The target is a GGDEF family protein from Megasphaera, and the sequence used may represent a single domain.

Target sequence: MICDIDRFKFFNDTYGHVLGDDILSGISRLLCHIFPDDCVYRYGGDEFLILSFRNQPSFQDDVERFQRHLKDLPFDDLTRQPTMSGGYTWGLCQGAVDLRKMFALADHFLYQAKEAGRNRIHCEPFDDQKAEISLHEIGNLIDKSS

Starting binder sequence: SKREELLRRAMELEREMDEMAKTLDLNSPDSIAQRFILWKRQDAIVEYLLSGGLIEVNFDFSYERLGSAN

In silico complex, binder last:
Amino acid sequence: MICDIDRFKFFNDTYGHVLGDDILSGISRLLCHIFPDDCVYRYGGDEFLILSFRNQPSFQDDVERFQRHLKDLPFDDLTRQPTMSGGYTWGLCQGAVDLRKMFALADHFLYQAKEAGRNRIHCEPFDDQKAEISLHEIGNLIDKSS
Amino acid sequence: SKREELLRRAMELEREMDEMAKTLDLNSPDSIAQRFILWKRQDAIVEYLLSGGLIEVNFDFSYERLGSAN
């Protein structure tokens, strides 16, 4: 799963970086608590990667539990509770090509979650035909540089 | 130019991902995460170039694994 903190720049700009760091720490601890048997990574400041080898229904139960607990996570001096948007896919990965397609799909599903109004997780089973559209764009840019 | 430099960096990331594919361990979450980071950096460059330089994007982010720290 790829996810990020909705409007995190706004929280930093409005409440300062000390509170922004408290939001990051609180969300990081909650992710590790909810996903103890999965692998949680933070990147890009406010973005997270969760890698799981569990079946999708079991993982999805904890995704929903995470979203519920996030609503109640205590942050001082906030007029709005932080939310998260995310995207993921699941299925058989047979190598580096499939893995790249799964990354592209998960990132696209995160974009769809944001477009739908944020504060949500979008997921679909892995379908390699959908992923090929994103790989075309990268290939075209690289080919034009030659 | 800045465009040519960024295209060169994207191609270097492509070559690095191709080299990493030779040692990719699908049973290692750290191996998968390392490949994700290279892919995400390249994707950030591509988004910037497709926007004509109008979006603000960070290409040089690091990552860390969570869950073992107290």
């Amino acid at each position: 799963m790829i996810c990020d903190i909705d409007r995190f720049k706004f929280f930093n700009d409005t409440y300062g970086h000390v509170l922004g760091d408290d939001i990051l720490s609180g969300i990081s601890r909650l992710l590790c608590h909810i996903f103890p048997d999965d692998c949680v990574y933070r990147y890009g400041g406010d973005e997270f990667l969760i890698l799981s080898f569990r079946n999708q229904p079991s993982f999805q139960d904890d995704v929903e539990r995470f979203q519920r607990h996030l609503k109640d996570l205590p942050f001082d001096d906030l007029t709005r509770q932080p939310t998260m948007s995310g995207g993921y896919t699941w299925g058989l990965c047979q190598g580096a090509v499939d893995l790249r397609k799964m990354f592209a799909l998960a990132d696209h599903f995160l974009y769809q979650a944001k477009e739908a109004g944020r504060n949500r997780i979008h997921c679909e089973p892995f379908d390699d035909q959908k992923a090929e559209i994103s790989l075309h764009e990268i290939g075209n840019l690289i080919d034009k540089s030659s | 130019s800045k465009r040519e430099e960024l295209l060169r960096r994207a191609m270097e990331l492509e070559r690095e991902m191709d080299e990493m594919a030779k040692t990719l361990d699908l049973n290692s979450p750290d191996s998968i995460a390392q490949r994700f980071i290279l892919w995400k950096r390249q994707d950030a460059i591509v988004e910037y170039l497709l926007s004509g330089g109008l979006i603000e994007v960070n290409f040089d982010f690091s990552y860390e694994r969570l869950g073992s720290a107290n």

All structures and outcomes below are computed predictions, and none has been tested experimentally.

## Step 1

The binder changes L26->A/P29->S/S62->A/R65->N are computed to be strongly unfavorable. In the starting design, L26 rests against target C93 and Q94, P29 against target C39 and F53, and R65 along target C39 and Y41, while S62 is marginal. The variant cannot be placed reliably on the target. Losing side-chain surface at several sites may be responsible, and the starting design remains the baseline.

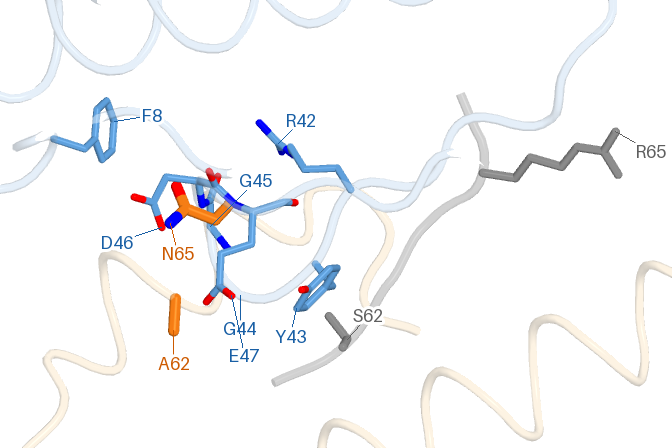
R65->N and S62->A are overlaid on the earlier pose near target R42, Y43 and G44, with old side chains gray, new ones orange and target residues blue. Throughout, dashed lines are the polar contacts of just the one model drawn; a bond that most other predictions lack is treated as absent in the text.

## Step 2

With F61->I/G67->L, the design falls far behind in the prediction. Binder F61 had covered target Y43 and G44, and G67 had only grazed target C32. No dependable pose emerges, so the loss of a flat ring at 61 cannot be separated from the added bulk at 67.

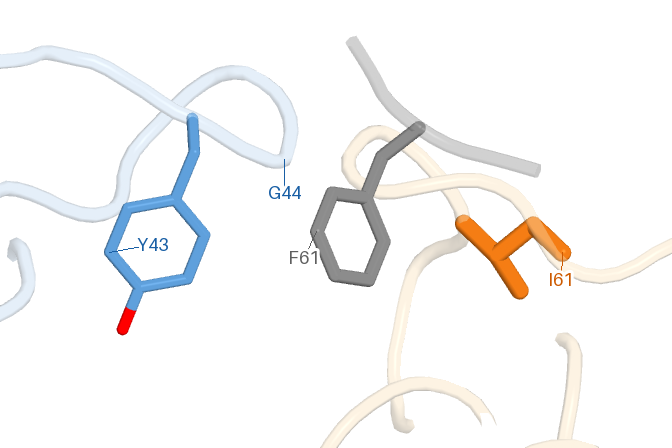
F61->I is overlaid on the earlier pose beside target Y43 and G44.

## Step 3

L7->I/F61->Y/Y63->I/R65->L gives a better predicted binder and becomes the baseline. Binder I7 keeps target S145 but leaves L141. Y61 still covers target Y43 and G44, I63 still meets target Y41 and Y43, and L65 lies on target Y41.

Further along the binder, L66 reaches target Y41, G67 forms a backbone hydrogen bond with target V40, and A69 meets target D37, although I37 loosens from target Y43. Fuller pairing of the binder and target strands may explain the gain, which cannot be assigned to any one change.

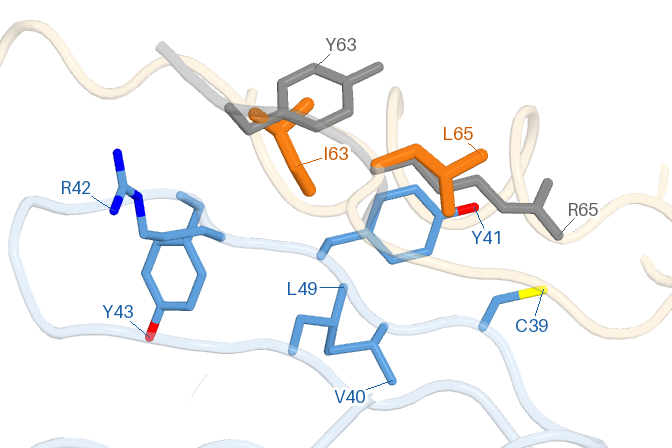
Y63->I and R65->L are shown with target C39, Y41 and Y43.

## Step 4

The pair L24->F/A69->V comes out behind in the prediction. Binder F24 touches the same target residues as leucine, A96 and L99. V69 loses both the contact with target D37 and the backbone hydrogen bond to target D38 that alanine made. Release of the binder's tail is a plausible cost, though the larger ring at 24 may also fit less well.

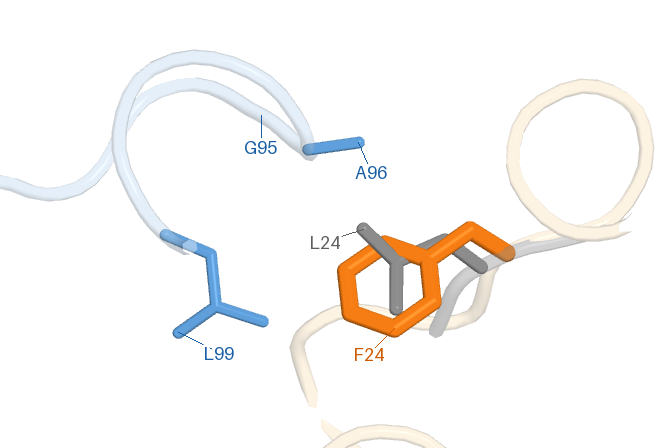
L24->F is shown beside target G95, A96 and L99.

## Step 5

F36->I/L66->G makes a much poorer predicted binder. In the baseline, binder F36 sits among target I2, Y43, L49 and F103. L66 lies against target S28, V40, Y41, R42 and F48, with its backbone bonded to V40. The variant has no well-defined placement, probably because one hydrophobic anchor shrinks while the other disappears. Glycine also tends to destabilize a strand.

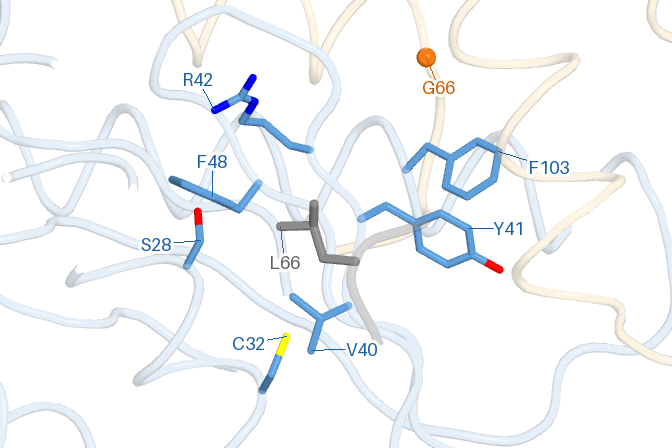
L66->G is overlaid on the earlier pose among target S28, V40, R42 and F48.

## Step 6

The prediction for S62->F/L65->K is strongly unfavorable. Binder S62 had only skimmed target R42, Y43 and G44, and L65 had rested on target Y41. The variant's position on the target is unresolved. A bulky ring may distort the loop at 62, but an effect of the lysine cannot be excluded.

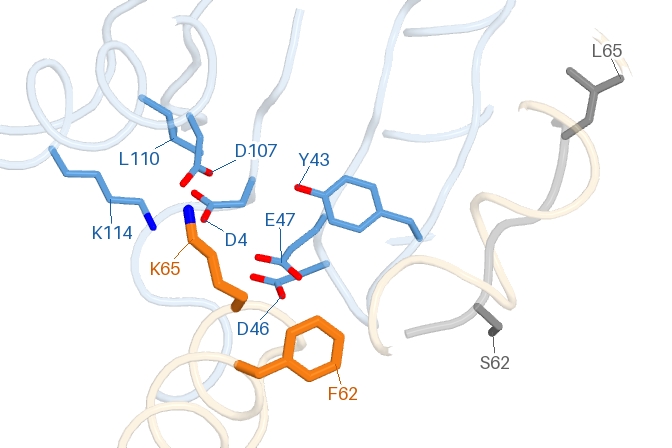
L65->K and S62->F are overlaid on the earlier pose, with target Y43, D46, E47 and D107 among the residues drawn.

## Step 7

P29->F/R35->Y/I37->K/L65->Q comes out about level in the prediction, and the baseline is kept. Binder F29 adds target L51 and S52 to the contacts of proline, and Y35 extends from target F103 to L99 and R100. Q65 stays on target Y41, while K37 makes no lasting contact.

However, backbone-directed hydrogen bonds are lost between binder D30, G67 and A69 and target Y41, V40 and D38, respectively. The added packing and weaker strand pairing may offset each other.

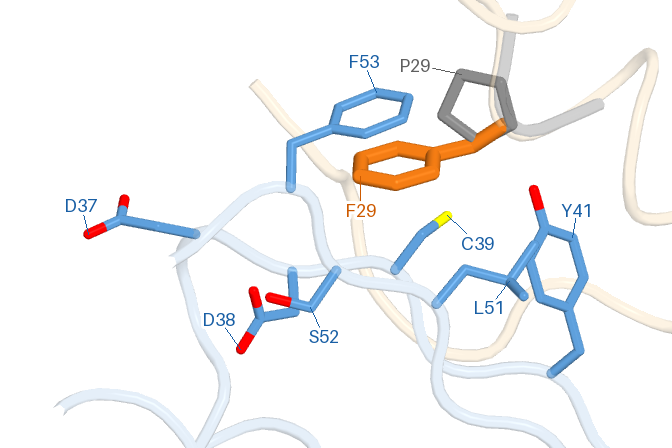
P29->F is shown with target C39, L51, S52 and F53.

## Step 8

V46->N/S62->L drops well behind the baseline in the prediction. Binder V46 had nestled against target I138 and L141, whereas neither N46 nor L62 holds a contact. The binder shifts, and its E14 and Q42 lose their salt bridge and hydrogen bond to target R100. A polar amide is a poor match for that aliphatic patch, although leucine at 62 may also drive the movement.

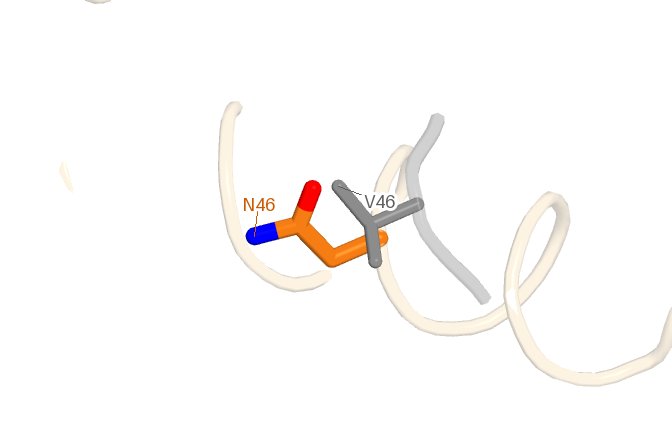
V46->N is shown with the old binder overlaid on the new pose and no target residue near enough to draw.

## Step 9

R35->M/L66->I is computed to be favorable and is carried forward as the baseline. Binder M35 keeps target F103 and adds L99. It also removes a positive charge that lay near target R100 in the starting design. I66 retains target S28, V40, F48 and the backbone bond to V40, trading Y41 and R42 for C32. Nearby, binder M17 reaches target R100 as Q42 loses its hydrogen bond there.

Methionine suits a nonpolar surface and beta-branched isoleucine suits a strand, so either could account for the gain.

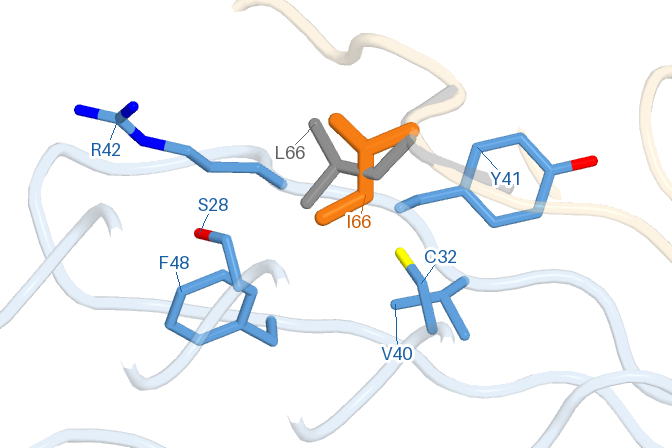
L66->I is shown among target S28, C32, V40 and F48.

## Step 10

E5->R/Q42->R leaves the prediction essentially unchanged and is not retained. Binder position 5 makes no persistent target contact with either residue. Q42 had only brushed target R100 and I138, and R42 now places a like charge near R100. Any repulsion appears minor, perhaps because these flexible side chains can turn toward solvent.

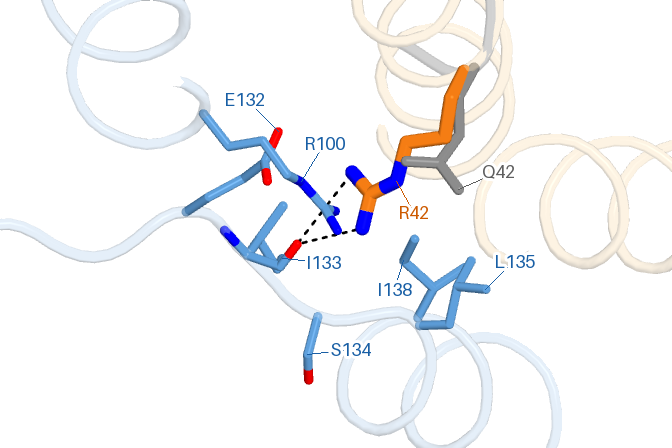
Q42->R is shown near target R100, L135 and I138.

## Step 11

A poorer predicted binder results from M17->N/A21->V/L24->F/E64->G. Binder N17 largely withdraws from target R100, V21 settles on target A96, and F24 stays on target A96 and L99. G64 preserves the backbone bond to target R42.

Elsewhere, binder E14 loses its salt bridge to target R100 and M35 leaves target L99 and F103. These losses may outweigh the gains, which include a restored hydrogen bond from binder Q42 to target R100.

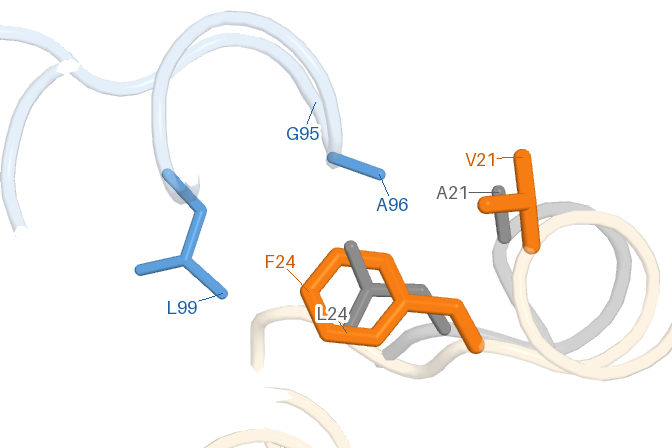
L24->F and A21->V are shown beside target G95, A96 and L99.

## Step 12

E14->G/W39->L is computed to be unfavorable. Glycine removes the salt bridge from binder position 14 to target R100 and may weaken the first helix. Binder W39 had spanned target R100, F103, A104 and D107, but leucine reaches only F103, which binder M35 also leaves. Both changes reduce the hold on the same target helix, and either could explain the decline.

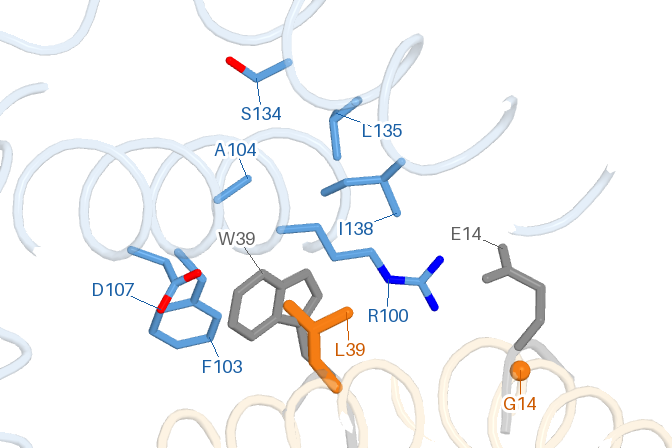
W39->L and E14->G are shown with target R100, F103, A104 and D107.

## Step 13

The set W39->F/S62->D/I63->F/L65->R trails the baseline in the prediction. Binder F39 keeps target F103 and A104 but falls short of R100 and D107. D62 stays marginal, F63 still meets target Y41 and Y43, and R65 still meets target C39 and Y41. The smaller ring at 39 is the clearest loss of contact, suggesting that tryptophan's breadth matters, although the change is not isolated.

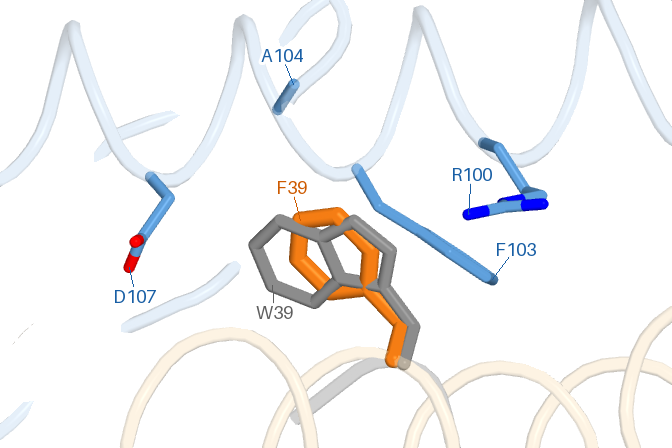
W39->F is shown against target R100, F103, A104 and D107.

## Step 14

I32->M/F36->I is a far poorer predicted binder. Binder M32 retains target L51, F53 and L99 but loses F103. I36 retains target L49 and F103 but no longer reaches I2 or Y43. Neighboring contacts also loosen, with binder M35 leaving target F103 and W39 leaving target A104.

F36->I also accompanied the large decline in step 5. Isoleucine probably underfills this pocket, though it is paired with another change in both cases.

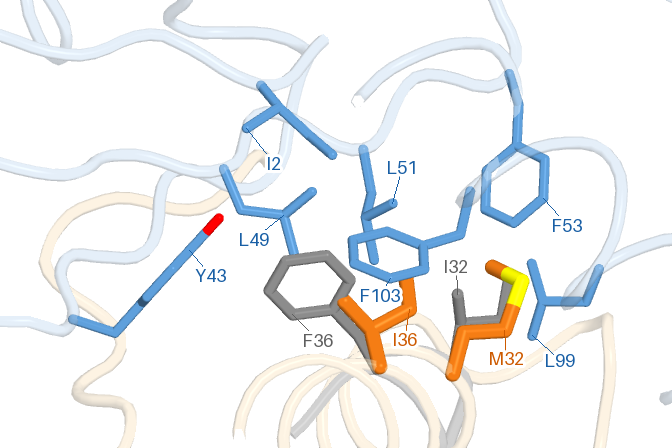
I32->M and F36->I are shown among target I2, Y43, L49, L51, F53 and F103.

## Step 15

M11->I/L65->R is computed to be roughly neutral, so the baseline stands. Binder I11 meets target I142 as methionine did, and R65 lies along target C39 and Y41 as leucine did. Arginine's aliphatic stem can apparently stand in for leucine. This suggests that the declines in steps 6 and 13 are not simply due to positive charge at 65.

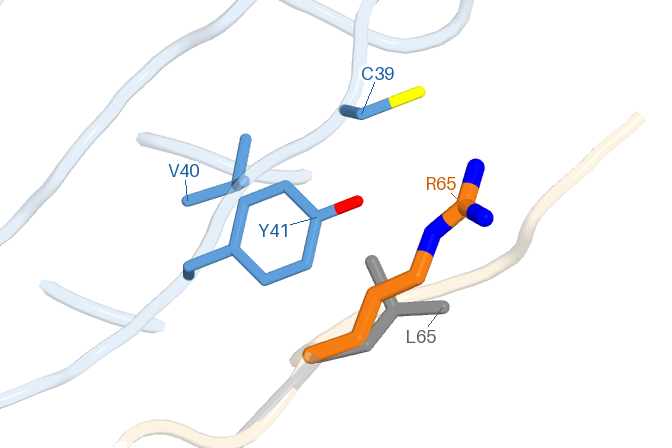
L65->R is shown beside target C39, V40 and Y41.

## Step 16

For E14->M/A21->V, the computed outcome is unfavorable. Binder M14 cannot form the salt bridge to target R100 and finds no other stable contact. R100 pairs instead with binder D43, and binder V21 rests on target A96.

Binder M17, M35 and W39 lose target R100, F103 and A104, respectively. The replacement salt bridge appears not to compensate, although valine at 21, also present in step 11, may share the cost.

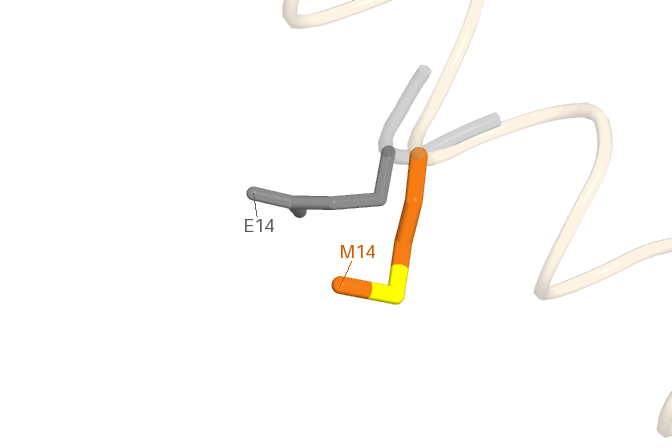
E14->M is shown with the old binder overlaid on the new pose and no target residue within drawing range.

## Step 17

The design bearing E14->S/M17->L comes out behind in the prediction. Neither new binder residue holds on to target R100, which glutamate had paired with and methionine had lain against. Binder M35 also leaves target F103, and L50 leaves target L141. Glycine, methionine and serine at 14 all accompany declines, consistent with a need for the acidic side chain.

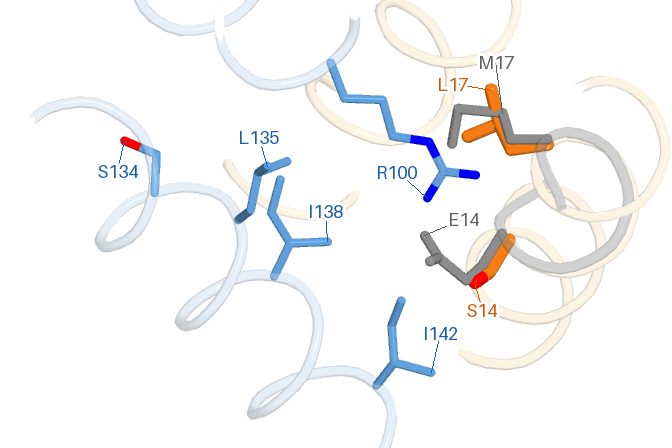
E14->S and M17->L are shown with target R100, I138 and I142.

## Final design and target preferences

The best design overall is the baseline from step 9, which carries L7->I/R35->M/F61->Y/Y63->I/R65->L/L66->I. It is a better predicted binder than the starting design, and its interface is modelled with confidence.

Final binder sequence: SKREELIRRAMELEREMDEMAKTLDLNSPDSIAQMFILWKRQDAIVEYLLSGGLIEVNFDYSIELIGSAN

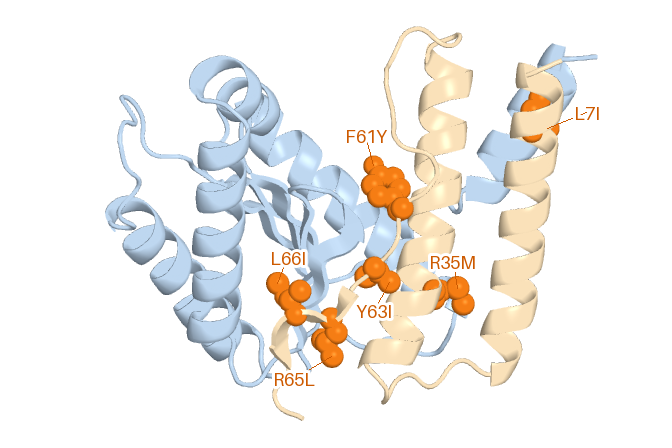
The final complex is shown with the target pale blue, the binder pale orange and side chains that differ from the start as orange spheres.

Because every step combines changes, preferences at single positions are inferences. The predictions favor a hydrophobic binder helix around target F103. It has phenylalanine at 36 reaching target I2, Y43 and L49, and tryptophan at 39 spanning target R100 to D107. Binder I32 and M35 complete this face at target L99, while V46 supplies a nonpolar partner for target I138 and L141. Target R100 appears best served by glutamate at binder position 14, with methionine at 17 alongside.

The predictions also favor a binder strand bonded to the backbone of target R42, V40 and D38. They support a branched hydrophobic residue at binder position 66, an aromatic ring at 61 over target Y43, and the small residues S62, G67 and A69. Binder positions 5, 11, 42 and 65 appear more tolerant.

The predictions argue against smaller side chains at binder positions 36 and 39, glycine at 66, a polar residue at 46 and loss of the acid at 14. Added bulk at 21, 24, 62, 67 or 69 appears only in designs with poorer predicted binding.